Biochemist: The target is an SseB N-terminal domain-containing protein from Pseudonocardiales, possibly just one domain of it: MEDRPVIPPMVYLACDSVDGDDFIVHVRATKDDERAVFVYSAYDRLLNCCGPHQRWVVLPTRNLERVAEHVHFDMILIDIEMPEELRRKAA

The starting binder is an antibody Fv: VH: QVQLVQSGAEVKKPGSSVKVSCRASGGILINMILSWVRQAPGQGLEWMGGINITSGTAHYAQKFQGRVTITADASTSTAYMELSSLRSEDTAVYYCARVLRLKTPGSPSPLNLLIYWGQGTLVTVSS VL: AIRMTQSPSSVSASVGDRVTITCRASQSDGFLLAWYQQKPGKAPKLLIYSNSILASGVPSRFSGSGSGTDFTLTISSLQPEDFATYYCQQSEGYYVTFGPGTKVDIK

In silico complex, binder last:
């Protein structure tokens, strides 16, 4: 019997912009003065948590630490609801 | 290509103090959470404490509370760990490591991942 | 505070063997777990996080599984470079706890 993985092998990373191969990761400050990024295990979870206007890229889950080499953040939030006031509006 | 570069090895007498530095270098600035972990010869890993470099807020393992002081200088991306009242049992390699925290809805607490480690600083306490 | 044990404390195995290391946490229902590899004279290296996710650059012969209080690290076909000590790790708030380690020696 195989245990179901907690997180799938590919995830959706929430972004402020996506332009071809270039993207800007969405980073938010938490109440504890930490910087967080938002990651989703499935597209329908991204839609439910962030709404239909959220931009994103798909990347292998094992590469999340490599994103930290290029983007300043302290925390990865997985499948966490984006607060309504922070959600992207239609462009 | 983020690197954590620690200060060099030290030989100390019992009763003295040691201060080890850990500087982030490379193409990105990491004004983040760092941990200090030590390892006595032939022994396991022992977490000592950590600091959020941006806020200056430090947390200490209960075992080291009162003997360890962890500080940071955000302008130089450098953290420091000072251990006082040294004993021979404090002979160890001292590591700093960058912490990345991971939170899921089902977990009661974030997992603190030590994603990048410094090269280690050997501190030898002998008379 | 989280208490952790690892089993076995050491193992001798041949190249090509399947090696399984276990880690038990005292009370950590839902707490996520990481594994680290440490070779002699080197700093530890993150190997697996969130119970089962391989860190970047980690060969696919490594796998992690488990939940609740019982977790395993498996090396499906041991290679000479896997000769190391393996540590599990959990955290609570800002506090970090390591398991005592399992030394893997090649017979």
């Amino acid at each position: 019997m195989e245990d179901r993985p907690v997180i799938p092998p590919m995830v959706y990373l929430a972004c402020d912009s996506v332009d071809g191969d270039d993207f800007i990761v969405h980073v938010r400050a938490t109440k504890d003065d930490e910087r967080a990024v938002f990651v989703y295990s499935a597209y329908d979870r991204l839609l439910n948590c962030c709404g239909p206007h959220q931009r994103w890229v798909v990347l292998p889950t094992r590469n999340l630490e490599r994103v930290a080499e290029h983007v300043h953040f302290d925390m990865i939030l997985i499948d966490i609801e984006m607060p309504e006031e922070l959600r992207r509006k239609a462009a | 290509q983020v690197q954590l570069v620690q200060s060099g090895a030290e030989v100390k007498k019992p009763g003295s103090s040691v201060k080890v530095s850990c500087r982030a270098s490379g193409g990105i600035l990491i004004n983040m959470i760092l941990s200090w972990v030590r390892q006595a010869p032939g022994q396991g890993l022992e977490w000592m404490g950590g600091i959020n470099i941006t806020s200056g807020t430090a947390h200490y393992a209960q075992k080291f509370q009162g003997r360890v002081t962890i500080t940071a200088d955000a302008s130089t991306s450098t953290a420091y760990m000072e251990l006082s009242s040294l004993r021979s049992e404090d002979t160890a390699v001292y590591y700093c490591a960058r912490v990345l925290r991971l939170k899921t809805p089902g977990s009661p607490s974030p997992l603190n991942l030590l994603i990048y480690w410094g090269q280690g600083t050997l501190v030898t306490v002998s008379s | 505070a989280i208490r952790m044990t690892q089993s076995p404390s050491s193992v001798s195995a041949s190249v090509g063997d399947r090696v399984t290391i276990t880690c038990r946490a005292s009370q950590s229902d839902g707490f996520l777990l990481a594994w680290y590899q440490q070779k002699p004279g080197k700093a530890p290296k993150l190997l697996i996080y969130s119970n089962s996710i391989l860190a970047s650059g980690v060969p696919s012969r490594f796998s992690g599984s488990g939940s609740g209080t019982d977790f395993t690290l498996t090396i499906s076909s041991l290679q000479p470079e896997d000769f190391a000590t393996y540590y599990c790790q959990q955290s609570e708030g800002y506090y970090v706890t390591f398991g005592p380690g399992t030394k893997v020696d090649i017979k």

Where does it sit?

Structural biologist: Every structure and outcome here is a computed prediction, with no assay behind it. Numbering runs sequentially along each chain, with HC for heavy and LC for light. HC CDR3 lies along the target's D74–I78 stretch, while LC CDR2 meets its T61–E69 helix. Target residues around E34 and near the N-terminus flank the site.

Biochemist: What does HC I28→P/N31→R/P105→A/S107→Y do? I28 and N31 graze target H72 and R35 respectively, P105 rests on target D79 and I80, and S107 has no steady partner.

Structural biologist: Predicted affinity rises, and this variant becomes the parent. HC A105 makes a backbone hydrogen bond with target I78, plausibly because alanine has the amide hydrogen that proline lacks. HC Y107 lies against target R4, while HC R31 sits near the like-charged target R35. No single replacement can take the credit.

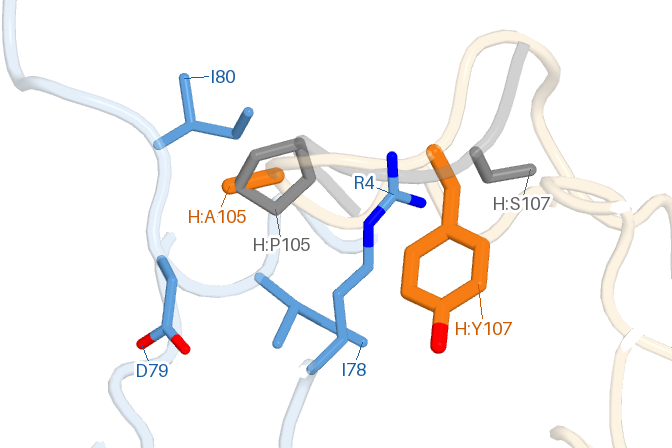
HC P105→A/S107→Y beside target R4, I78, D79 and I80, with old side chains gray, new ones orange and target residues blue. Each close-up shows one of several predicted models, with close polar atoms joined by dashes; the description keeps to bonds found in a majority of the models.

Biochemist: And HC L100→I? The leucine contacts target F73, D74 and I76.

Structural biologist: Predicted affinity is about the same, so the parent stays. Isoleucine meets the same residues, suggesting that either shape fits.

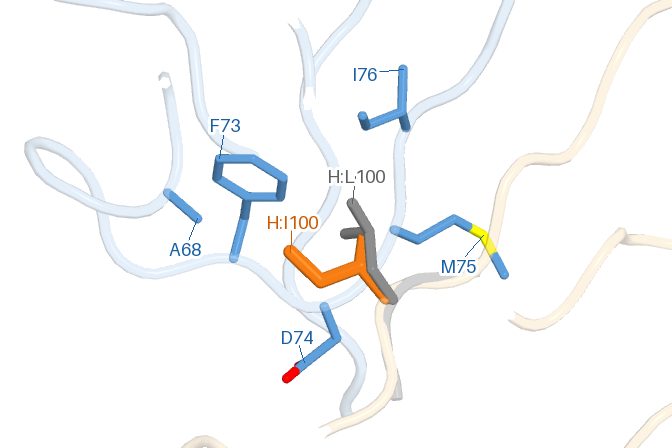
HC L100→I with target F73, D74 and I76.

Biochemist: What about HC I33→L, where isoleucine leans on target E34 and D74?

Structural biologist: There is no real change in predicted affinity, and I33 remains. Leucine keeps both contacts, probably by offering similar bulk.

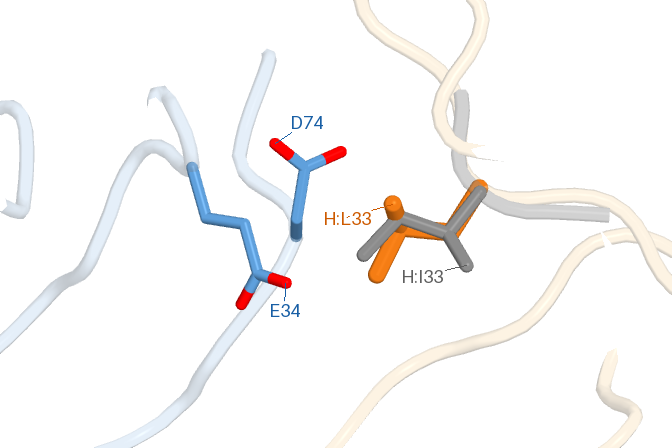
HC I33→L with target E34 and D74.

Biochemist: Take HC Y107→H with LC A55→V. The tyrosine lies on target R4, and the alanine skims target R62 and E65.

Structural biologist: Predicted affinity falls, and neither is kept. HC H107 leaves R4 and only brushes target V6. LC V55 touches E65 and hydrogen-bonds to R62 through its backbone, but LC S56 loses its bond to E65. Either loss could be responsible.

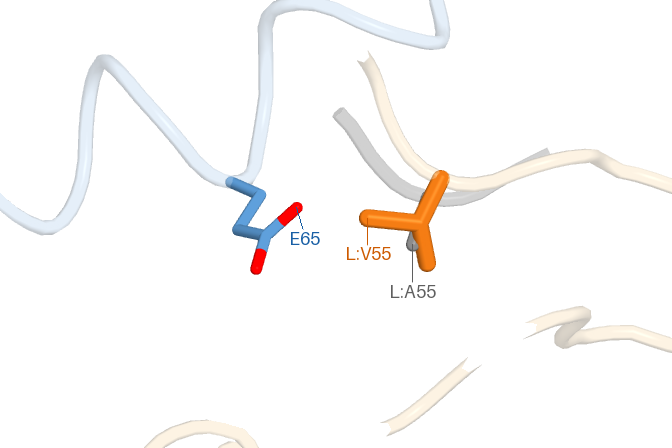
LC A55→V with target E65.

Biochemist: HC R101 has a salt bridge to target E34, touches M75, and pairs backbones with D74 and I76. What happens with R101→L?

Structural biologist: Predicted affinity holds level, and the parent is unchanged. The salt bridge goes, but the backbone bonds and M75 contact survive. They appear to matter more than the charge.

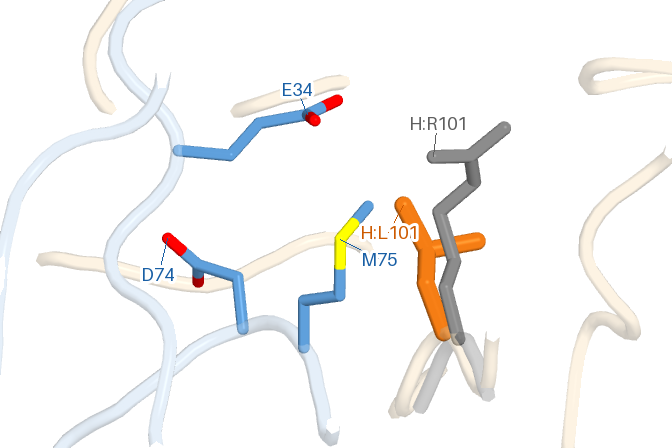
HC R101→L with target E34, D74 and M75.

Biochemist: How about LC S52→R/L54→I? S52 has no stable contact, and L54 sits against target R62.

Structural biologist: The pair leaves predicted affinity much as it was and is set aside. LC I54 still meets R62, and LC R52 merely grazes target V6, so the interface hardly differs.

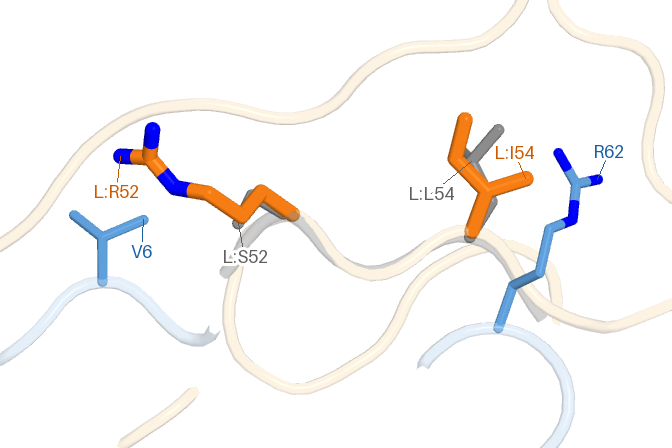
LC S52→R/L54→I with target V6 and R62.

Biochemist: Suppose HC I33→L accompanies LC A55→L. The old residues lie at target E34 and D74, and loosely at R62 and E65, respectively.

Structural biologist: Predicted affinity is steady, so the parent stands. HC L33 keeps its contacts, and LC D29 gains a salt bridge to target R4. LC L55 behaves as valine did, including the lost S56–E65 bond. That hints that HC Y107→H caused the earlier drop, though it is never tried alone.

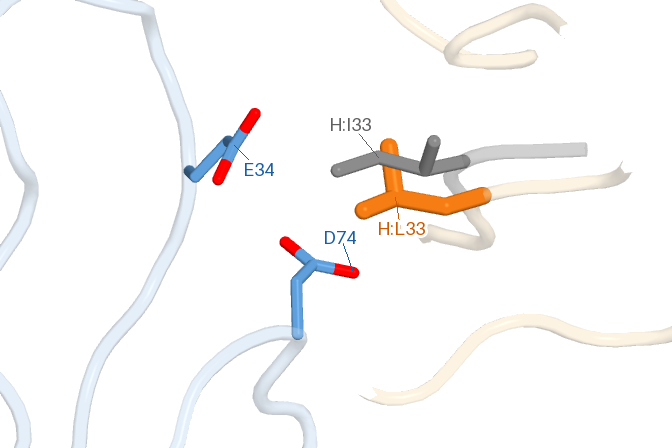
HC I33→L with target E34 and D74.

Biochemist: Consider HC I33→A/R98→K/G106→T with LC A55→T. I33 contacts target E34 and D74, R98 bonds to the target F73 backbone, G106's backbone bonds to target R4, and A55 skims the helix.

Structural biologist: Predicted affinity falls sharply, and all are dropped. HC K98 forms a salt bridge with D74, but HC A33 hardly reaches the target, and HC T106 and Y107 both lose R4. LC T55 only grazes E65, and LC Y94 loses its bond to E34. The combined losses probably outweigh the new bridge.

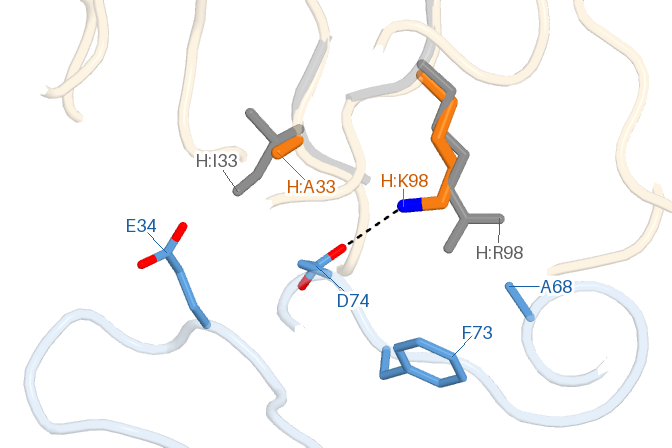
HC R98→K/I33→A with target E34, F73 and D74.

Biochemist: What comes of HC I53→L with LC S50→G? The isoleucine has no steady contact, and the serine brushes target I7.

Structural biologist: Predicted affinity rises, giving a new parent. Neither position gains a contact. HC S55 settles against target D33, while LC S56 leaves target R66. The contacts don't explain the improvement.

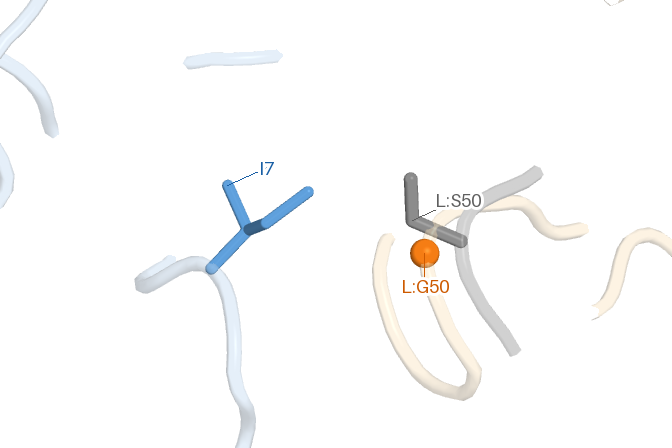
LC S50→G with target I7.

Biochemist: And HC L100→I in this parent, with leucine still on target F73, D74 and I76?

Structural biologist: Predicted affinity barely moves, so leucine stays. Isoleucine gives up D74 but holds F73 and I76, which suggests that the hydrophobic contacts are what count.

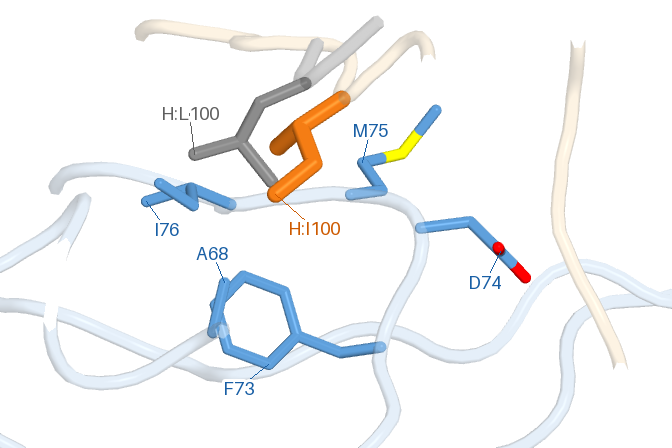
HC L100→I with target F73, D74 and I76.

Biochemist: HC T54 lightly touches target D33. What does T54→I do?

Structural biologist: Predicted affinity falls, and threonine is retained. Isoleucine makes no firmer contact, and HC S55 comes off D33, although HC R31 gains a bond to that residue's backbone. A small polar side chain may suit this acidic spot better.

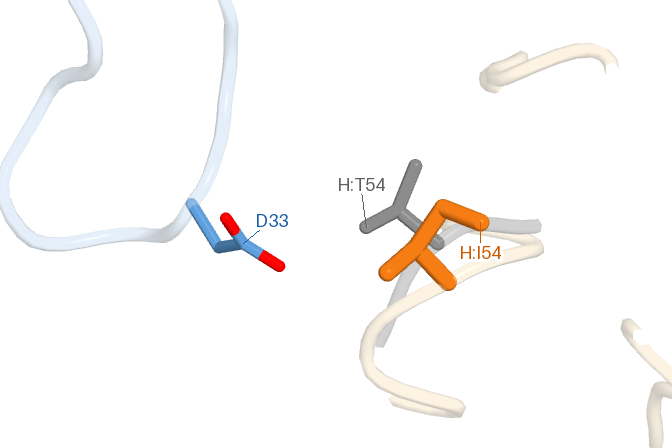
HC T54→I with target D33.

Biochemist: What about LC L32→F/L54→W? In this parent the leucines only skim target V6 and R62 respectively.

Structural biologist: With predicted affinity essentially unchanged, neither is adopted. LC F32 rests on target P5 and I7, while LC W54 stays loose. HC T104 and A105 lose side-chain contacts with target I78 and D79, perhaps cancelling the gain.

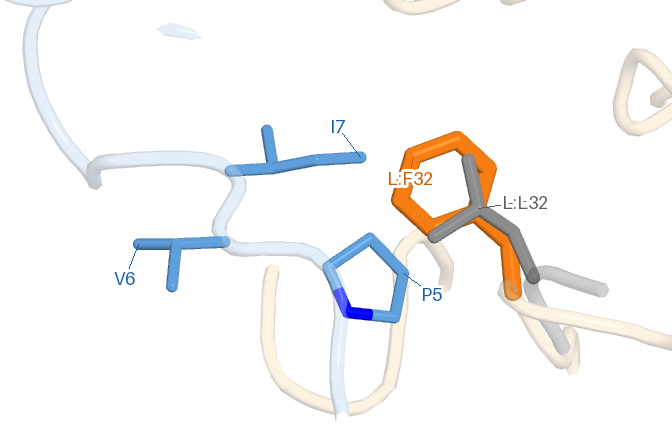
LC L32→F with target P5, V6 and I7.

Biochemist: HC T104 lies against target I78 and hydrogen-bonds to its backbone. How does T104→I fare?

Structural biologist: Predicted affinity rises, and the variant takes over as parent. Isoleucine gives up the hydrogen bond but spans target P5 and I78, and HC K103 now reaches target I80. Covering two nonpolar residues is probably worth more than the hydroxyl was.

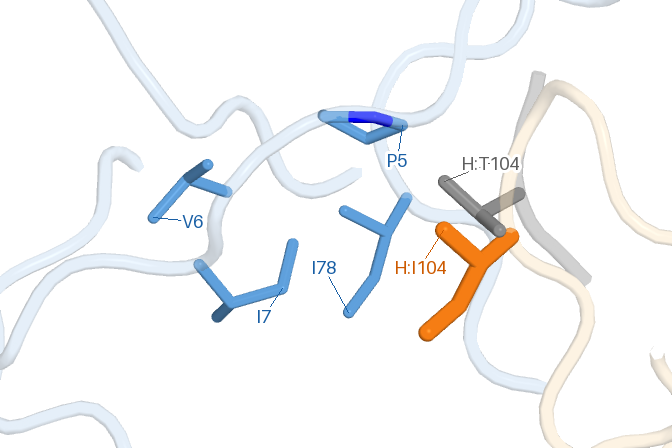
HC T104→I with target P5 and I78.

Biochemist: Take HC N52→D/L102→H with LC S56→Y/Y94→A. N52 bonds to the backbone of target D32 and D33, and L102 covers target I76 and I78. S56 bonds to target R62, E65 and R66, and Y94 to target E34.

Structural biologist: There is a large fall in predicted affinity, so the parent remains. HC D52 and LC A94 lose their contacts, and HC H102 keeps only I76. LC Y56 retains its backbone bonds and touches target N63, but no longer bonds to R66. Aspartate is plausibly repelled by the acidic D32–E34 stretch, though the blame cannot be divided.

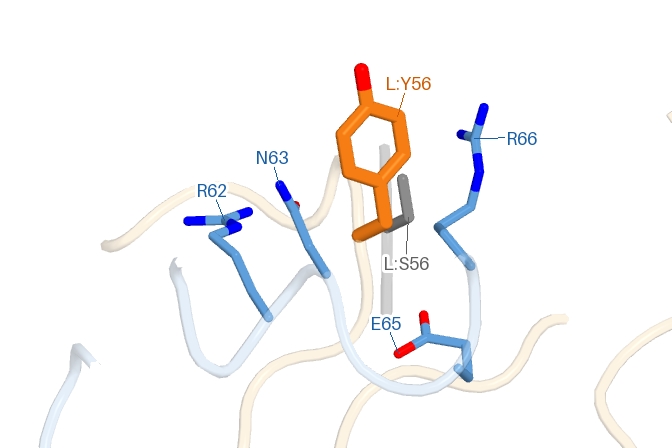
LC S56→Y with target R62, N63, E65 and R66.

Biochemist: How about HC A105→G with LC G30→S/Y49→V/L54→V? A105 bonds to target I78 and touches D79. G30 grazes target R4, Y49 bonds to target T61 and E65, and L54 rests on target R62.

Structural biologist: Predicted affinity falls, and none is carried forward. The binder shifts on the target. HC G105 keeps the backbone bond but loses D79, and LC S30 has no partner. LC V49 and V54 lie near target I7 instead of the helix. Losing that hold on the helix may underlie the shift.

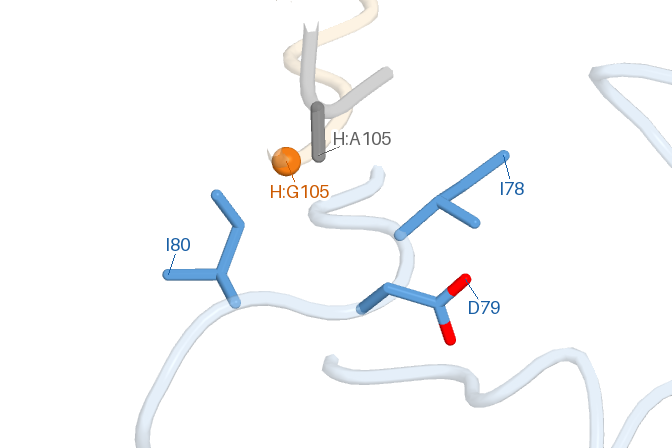
HC A105→G with target I78 and D79.

Biochemist: And LC S56→T alone, given the serine's bonds to target R62, E65 and R66?

Structural biologist: Predicted affinity stays comparable, and serine is kept. Threonine bonds to R62 and E65 and lies against R66, so its hydroxyl seems an adequate substitute.

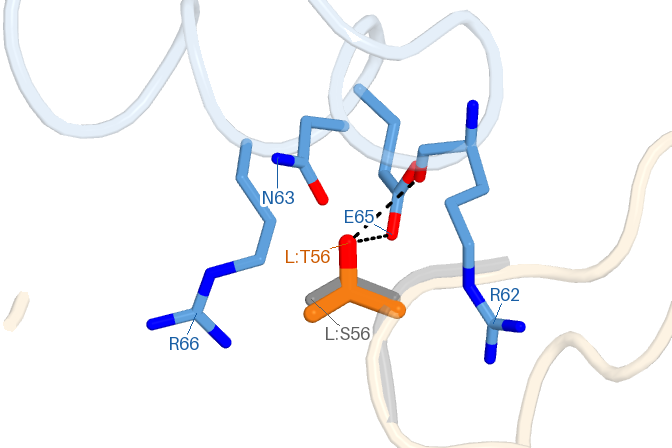
LC S56→T with target R62, E65 and R66.

Biochemist: What does HC I33→R do, in place of isoleucine's contacts with target E34 and D74?

Structural biologist: It makes little difference to predicted affinity and is not adopted. Arginine forms a salt bridge with E34 but leaves D74, apparently an even trade.

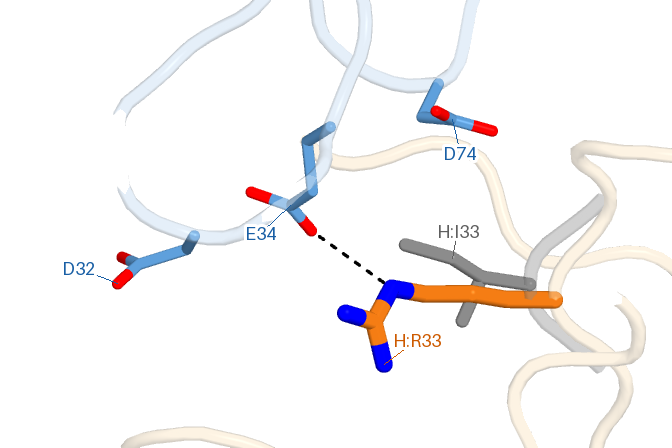
HC I33→R with target E34 and D74.

Biochemist: Which design is best overall?

Structural biologist: The one carrying HC I28→P/N31→R/I53→L/T104→I/P105→A/S107→Y and LC S50→G. Its predicted affinity is far above the starting design's, and its interface is modelled with confidence: VH: QVQLVQSGAEVKKPGSSVKVSCRASGGPLIRMILSWVRQAPGQGLEWMGGINLTSGTAHYAQKFQGRVTITADASTSTAYMELSSLRSEDTAVYYCARVLRLKIAGYPSPLNLLIYWGQGTLVTVSS VL: AIRMTQSPSSVSASVGDRVTITCRASQSDGFLLAWYQQKPGKAPKLLIYGNSILASGVPSRFSGSGSGTDFTLTISSLQPEDFATYYCQQSEGYYVTFGPGTKVDIK

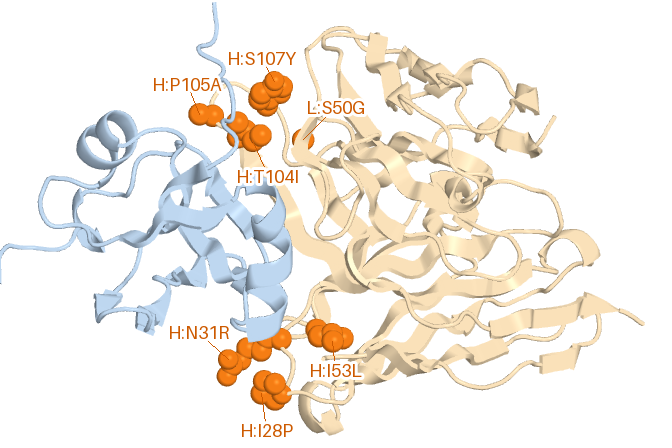
The whole final complex, with the target pale blue, the binder pale orange and side chains that differ from the start as orange spheres.

Biochemist: So what does this target want?

Structural biologist: The predictions favor backbone pairing of HC R101, K103 and A105 with target D74, I76 and I78, surrounded by nonpolar side chains. The clearest single gain is isoleucine at HC 104, between target P5 and I78. HC 100 takes leucine or isoleucine, and HC 101 can do without its charge. The best design also has HC L102 over target I76 and I78, and HC G106 and Y107 at target R4.

The edges appear to suit hydrogen-bonding residues: HC N52 and T54 at target D32 and D33, LC Y94 at E34, and LC Y49 plus serine or threonine at LC 56 on the helix. HC 33 accepts isoleucine, leucine or arginine.

Avoid isoleucine at HC 54. Be wary too of aspartate at HC 52, histidine at HC 102 or 107, threonine at HC 106, and shrinking HC I33 or LC Y49 and Y94, although those replacements lower predicted affinity only as parts of combinations. Added salt bridges bring no evident predicted gain.